# Side-chain swaps in a minibinder against MutT

Target, DNA mismatch repair protein MutT from Bacillaceae: MFTYTLCFIKRKDEILLLNREKPQWMGAWNGVGGKIEREEEPLKNIIREMKEETGLLFKKEDVHYKGTLSWSDVGNTYYDGLYLFVAELPEQIPYVTPIKTAEGILDWKKIEWILHHENVGVANLSYFLETILSDQEIYEHAFIYEEDQVVQFKKKLLNQSLESV

Starting minibinder, 71 residues: QRRYSRLESYVRRLVEFGFMDYDDVDPDNEQDAREEFFDVLGRDATEEEVREYIEIVREGQEEARRLYGQQ

This is the structural model for those sequences.
Amino acid sequence: MFTYTLCFIKRKDEILLLNREKPQWMGAWNGVGGKIEREEEPLKNIIREMKEETGLLFKKEDVHYKGTLSWSDVGNTYYDGLYLFVAELPEQIPYVTPIKTAEGILDWKKIEWILHHENVGVANLSYFLETILSDQEIYEHAFIYEEDQVVQFKKKLLNQSLESV
Amino acid sequence: QRRYSRLESYVRRLVEFGFMDYDDVDPDNEQDAREEFFDVLGRDATEEEVREYIEIVREGQEEARRLYGQQ
Repeated sequence: MFTYTLCFIKRKDEILLLNREKPQWMGAWNGVGGKIEREEEPLKNIIREMKEETGLLFKKEDVHYKGTLSWSDVGNTYYDGLYLFVAELPEQIPYVTPIKTAEGILDWKKIEWILHHENVGVANLSYFLETILSDQEIYEHAFIYEEDQVVQFKKKLLNQSLESV
Repeated sequence: QRRYSRLESYVRRLVEFGFMDYDDVDPDNEQDAREEFFDVLGRDATEEEVREYIEIVREGQEEARRLYGQQ
């Protein structure tokens, strides 16, 4: 059981990303999410986190479970992960960005921009974003780090429904 | 650039995702550090891990102040 959730809110060809203004991670765009509370299911958590961080309220039918992402050191001494989601925001729902929030800056970013090979302003999204946006299968995306560098990435098929999570 | 221990590398991942904020831990309060370690790792810290975690938090707070002050 993983501790966290992460969601990419999609509208047309854009993803709503958050750049947290804390100096140690300032300048890296990522999804929204947080820590799962005790007795809280992952889907319920991410819907709550999205409301808290963006003000957007999603129905369960518009939020799609897309597998997991995990991180560990080479020796697997410290290991955890998150449940991945994609939320569909209907095109007709207005949400104008950029928005300054307590967490940082929210902004719509073109998927093409996010995935550009020269982009250094995003987290490690290129490893998994295309898969979770377009693939019907769900995967575990396992990152193994040495210091600040990804030294191994593995994508493993999951045959687990959201109801089992 | 200095090398990071396995624990520091892990903590930096949590901070990078926004799941932890160094400012939520008082590095001068050992009990606070132990409680936050438990909350983050789901288990009690060893004595070595407590000392290391406190140092990681303190250095992270100092780094943040340095980078923020250069904007």

The target site combines a hydrophobic strand surface (Y4, L6, W71, L82) with loops carrying K22, P23, Q24, W25, Y78 and the acidic E147 and D148. The binder has three helices and meets the site mainly through the first. Every structure and binding outcome here is a computed prediction, with no experimental measurement behind it.

Each mutant is built on and compared with the reference, the best design so far. Residues belong to the binder unless marked as the target's.

## D39R/L41I

In helix 2, D39 forms a backbone hydrogen bond with target K35, and L41 rests against target Y78. The predicted binding outlook is strongly negative. No reliable docked structure emerges. Arginine may be repelled by the target lysine, though either swap could be responsible.

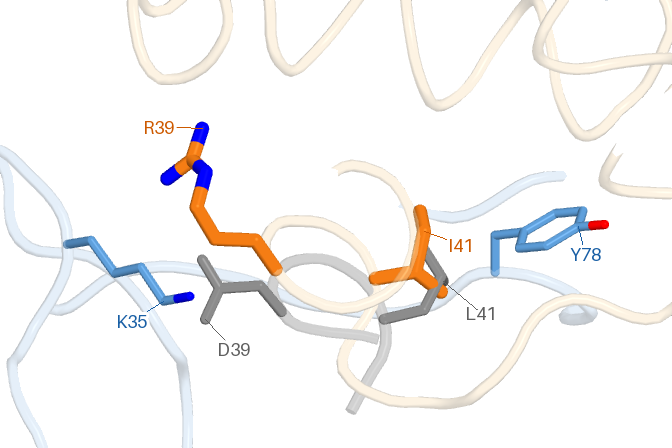
D39R/L41I with target K35 and Y78; close-ups show old side chains in gray, new ones in orange and target residues in blue. Here and below, any dashes link polar atoms that lie close in one sampled model; the discussion ignores those that don't recur across predictions.

## R12K/F17Y

In helix 1, R12 lies against target D148 in a salt bridge, while F17 touches target L6, W71 and L82. With these swaps, the modelled complex seems more loosely bound. K12 keeps the bridge but loses the packing. Y17 adds contact with target N30 but drops a backbone hydrogen bond to target R20, and its hydroxyl may suit this hydrophobic patch poorly.

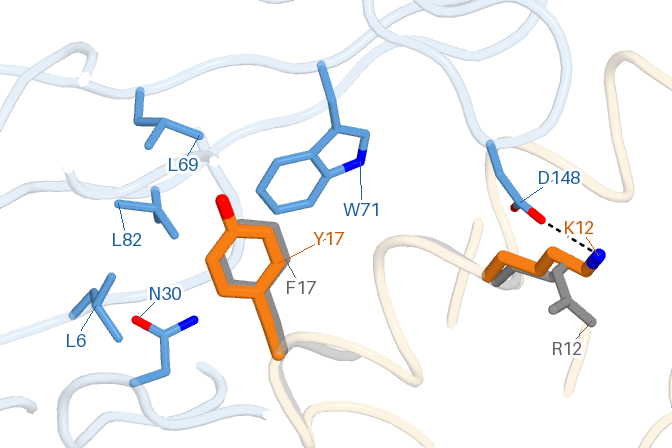
F17Y/R12K with target L6, N30, L69, W71, L82 and D148.

## L7F/R13A

L7 touches target Y78. R13 lies across target W71 and Y145, hydrogen-bonds to the backbone of target E147 and pairs with target D148. After these swaps, the binder is expected to lose much of its affinity. Its placement becomes uncertain, plausibly because alanine supplies neither arginine's reach nor its charge.

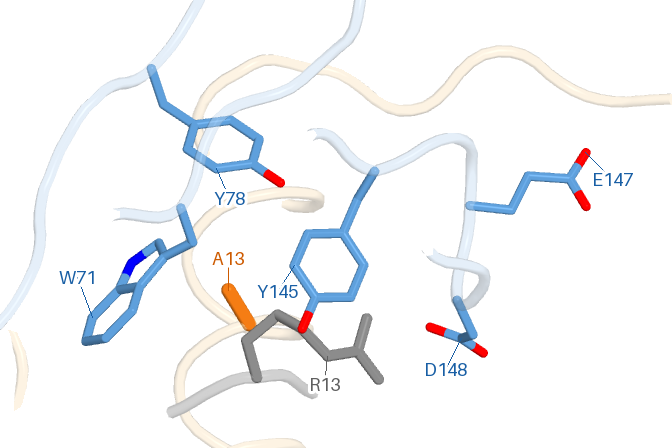
R13A with target W71, Y78, Y145, E147 and D148.

## Y4H/G18E/V40K/A64D

Y4 contacts target E147 and D148, and A64 meets target P23. G18 grazes target R20, and V40 target Y4 and D80. Once the swaps are introduced, the binder is predicted to be far weaker. It docks differently: E18 hydrogen-bonds to target W29, while H4 and D64 make no lasting contact. The added charges may disfavor the original fit.

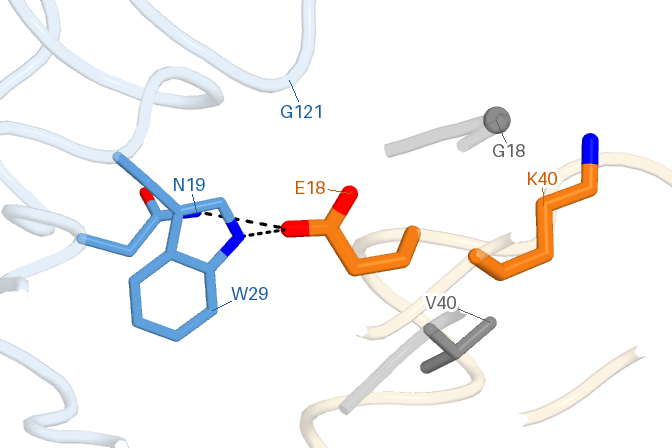
G18E/V40K with target N19, W29 and G121, the two binders superimposed.

## L14I/F17T/D39N/A64G

L14 sits against target Y4 and W71, beside the patch F17 covers; D39 meets target K35, and A64 target P23. The computed outlook is sharply negative, with no dependable binding position. Threonine probably leaves the hydrophobic patch uncovered, and isoleucine, threonine and glycine all favor helices less than the residues they replace.

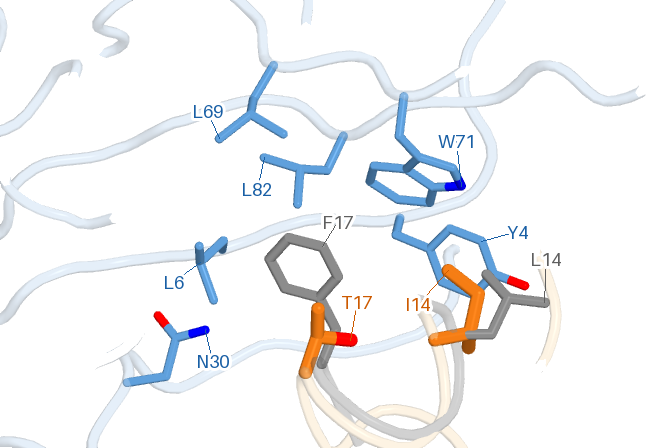
F17T/L14I, overlaid on the reference, with target Y4, L6, N30, L69, W71 and L82.

## R6Y/F19W

R6 forms a salt bridge with target D73 and touches target Y78. F19, just past helix 1, nestles among target Y4, G34, W71 and L82. With this pair, the modelled complex seems much more loosely bound. Its geometry is unresolved, but tryptophan may be too large for the space phenylalanine fills.

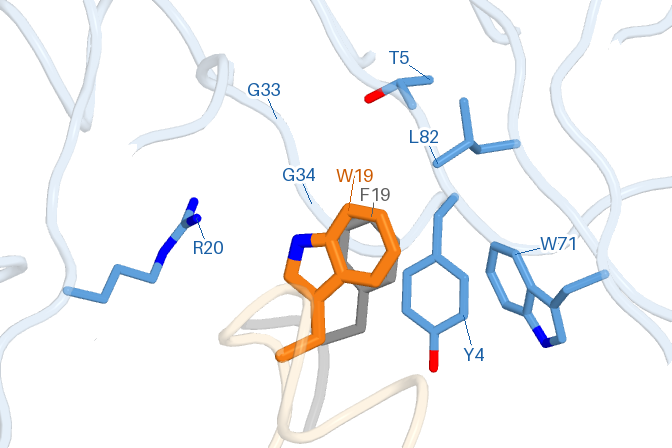
F19W with target Y4, T5, R20, G33, G34, W71 and L82.

## R12E/Y22N/V40L/Y68R

R12 pairs with target D148, and Y68 leans on target P23. Y22 and V40 only brush the target. After these swaps, a large loss of affinity is predicted. No convincing complex forms; one likely contributor is glutamate facing the acidic target loop.

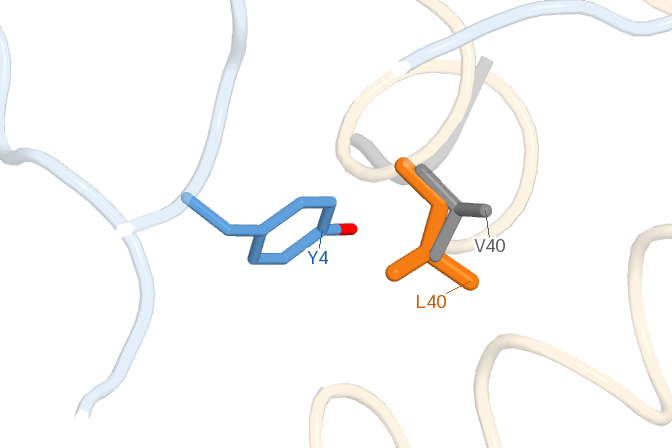
V40L, overlaid on the reference, with target Y4.

## R13I/F19L/L67R/Y68D

R13 and F19 flank target W71, while L67 and Y68 in helix 3 cover target P23. Once altered, the binder becomes far weaker in the prediction. It finds no trustworthy position, perhaps because the mutant gives up both arginine's polar bonds and phenylalanine's ring.

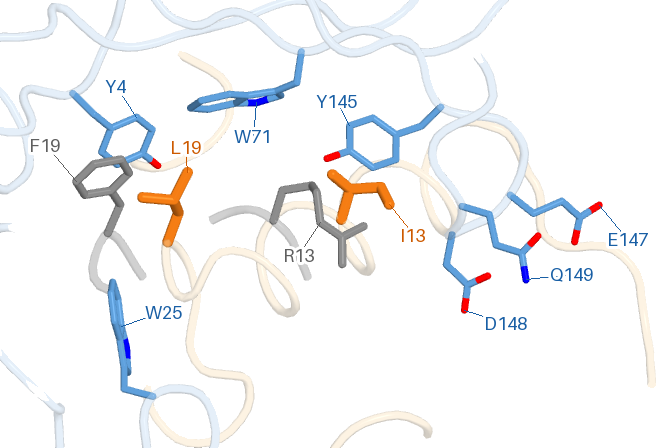
F19L/R13I with target Y4, W25, W71, Y145, E147, D148 and Q149.

## Y4M/R6A/V15D/Y68R

Y4 touches the acidic target loop, R6 target D73 and Y78, V15 target W25, and Y68 target P23. The predicted outlook is neutral, and the reference stays. M4, A6 and R68 keep their neighbors, and D15 gains a salt bridge to target K22 and a hydrogen bond to target W25. The bridges from R6 to target D73 and from D21 to target K22 disappear, so gains and losses may cancel.

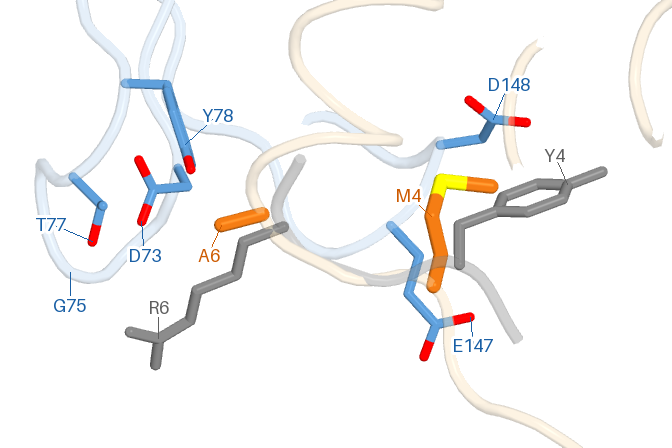
R6A/Y4M with target D73, G75, T77, Y78, E147 and D148.

## Y22K/L41I

Y22 skims target Q24, and L41 contacts target Y78. With these swaps, the computed complex seems far more loosely bound. No credible arrangement emerges, and such peripheral contacts do not explain why. Both mutants containing L41I fare badly, though neither isolates it.

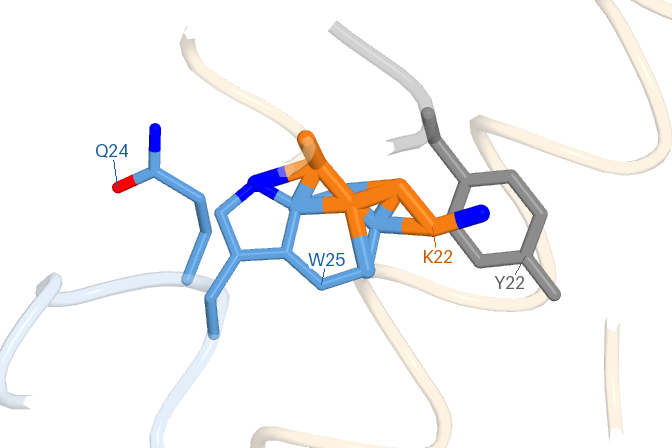
Y22K with target Q24 and W25.

## Y4M/V11L

Y4 lies against target E147 and D148; V11, in helix 1, has no persistent target contact. After these swaps, the binder is expected to gain affinity, and this mutant becomes the reference. M4 keeps the same partners and L11 stays off the target, so their contacts offer little explanation. Leucine may stabilize the helix or the binder's core.

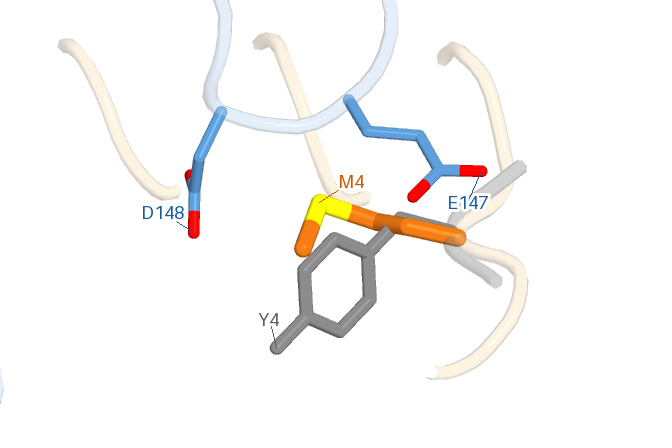
Y4M with target E147 and D148.

## V15D/M20F/L41V/A64N

In this reference, L41 touches target Y78, while V15, M20 and A64 make no consistent contact. Once the swaps are introduced, the binder is predicted to bind more tightly, and all are carried forward. D15 again pairs with target K22 and hydrogen-bonds to target W25, and this time D21 keeps its bridge. F20 makes a backbone hydrogen bond with target K22, V41 retains target Y78, and N64 brushes target P23 and Q24. A fuller hold on this loop probably helps.

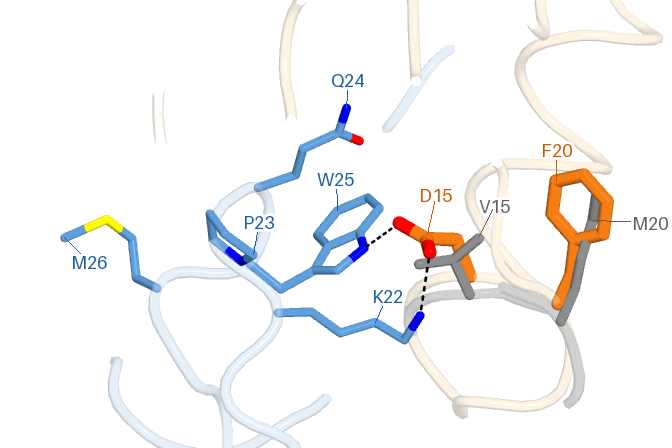
V15D/M20F with target K22, P23, Q24, W25 and M26.

## R6E/Y68R

R6 bridges to target D73, hydrogen-bonds to target T77 and touches target Y78; Y68 rests on target P23. The predicted outlook is positive, making this the new reference. E6 still touches target D73 and Y78, now with like charges close together, so that salt bridge appears dispensable. R68 stays on target P23, which N64 now contacts more fully, and G60 gains a backbone hydrogen bond with target Q24. The benefit may come from better seating of helix 3.

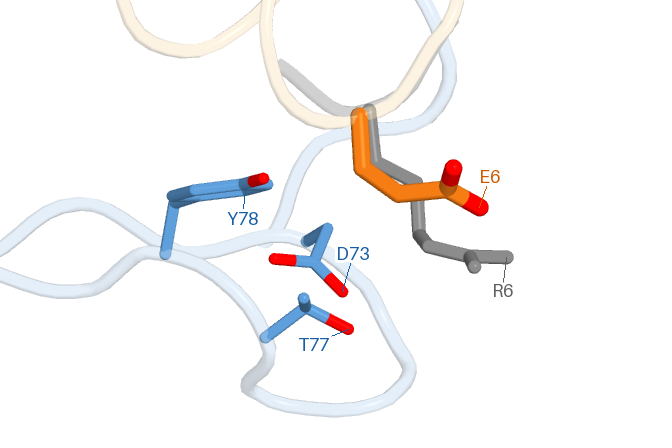
R6E with target D73, T77 and Y78.

## E6D/Y10W/F37T/L67F

E6 adjoins target D73, and Y10 spans target W71, Y78, Y79 and D80. F37 grazes target Y78, while L67 covers target P23 and Q24. With these swaps, the modelled complex seems much more loosely bound. D6 and W10 keep their partners, but T37 loses touch and F67 leaves target Q24. The polar bonds from D21, D39 and G60 vanish, suggesting that the changes in bulk shift the fit.

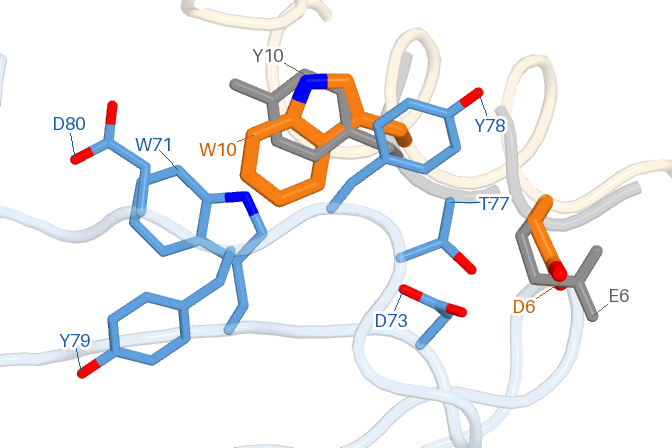
Y10W/E6D with target W71, D73, T77, Y78, Y79 and D80.

## D21W/V40I

D21 forms a salt bridge with target K22, and V40 lightly meets target Y4. After these swaps, affinity is predicted to fall steeply. W21 lies against the lysine without balancing its charge, and I40 loses contact. That bridge also disappears in the earlier neutral mutant, so its loss may be only part of the cause.

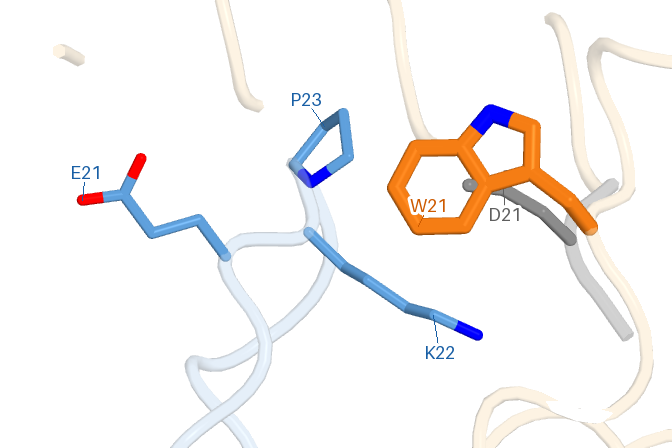
D21W with target E21, K22 and P23.

## R12F/R13K

R12 now reaches target Q24 and W25 as well as D148; R13 retains its network around target W71 and the acidic loop. Once both are replaced, the binder becomes far weaker in the model. F12 still touches target W25 and D148, but K13 holds only target Y145. The salt bridges and hydrogen bonds of both arginines are gone, suggesting that positive charge cannot substitute for arginine's shape.

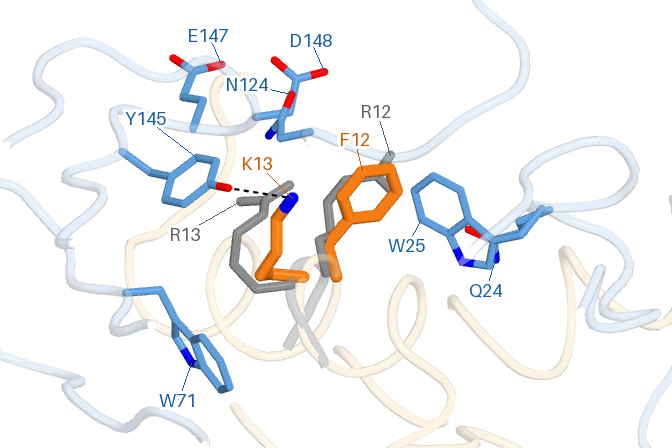
R13K/R12F with target Q24, W25, W71, N124, Y145, E147 and D148.

## S9N/R13W/R43L/E63Y

S9 and R13 hydrogen-bond to the backbone of target E147. R43 skirts target Y78, and E63 touches target Q24. The computed outlook is strongly negative. No reliable complex results, possibly because tryptophan is bulky and cannot pair with target D148.

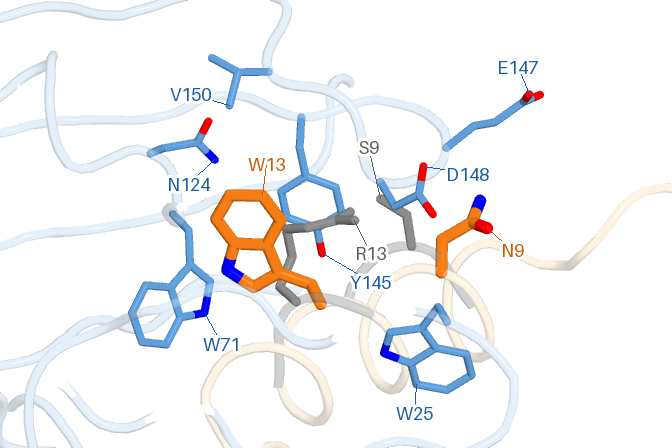
R13W/S9N with target W25, W71, N124, Y145, E147, D148 and V150.

## The resulting design

The best design carries Y4M/R6E/V11L/V15D/M20F/L41V/A64N/Y68R. It has a confidently modelled interface and is predicted to bind far better than the start.

Final sequence: QRRMSELESYLRRLDEFGFFDYDDVDPDNEQDAREEFFDVVGRDATEEEVREYIEIVREGQEENRRLRGQQ

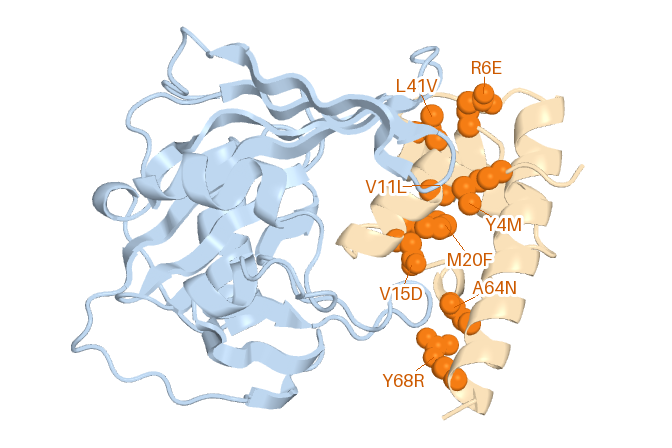
The whole final complex, with the target pale blue, the binder pale orange and side chains that differ from the start as orange spheres.

## What this target wants

Every mutant combines swaps, so preferences at single positions are inferences. The predictions favor a hydrophobic center of Y10, L14, F17 and F19 around target W71, with phenylalanine kept at 17 and 19. Beside it, they favor arginines at 12 and 13 facing target D148, and S9 bonding to the backbone of target E147.

At the target's K22 to W25 loop, they favor aspartates at 15 and 21, supported by N64, L67 and R68 from helix 3. Position 6 needs no positive charge, and leucine or valine at 41 serves to cover target Y78.

The predictions argue against replacing R13, resizing the central aromatic residues or removing the acids near target K22. Marginal contact is no guarantee of freedom either: every mutant that alters V40 is predicted to bind far more weakly.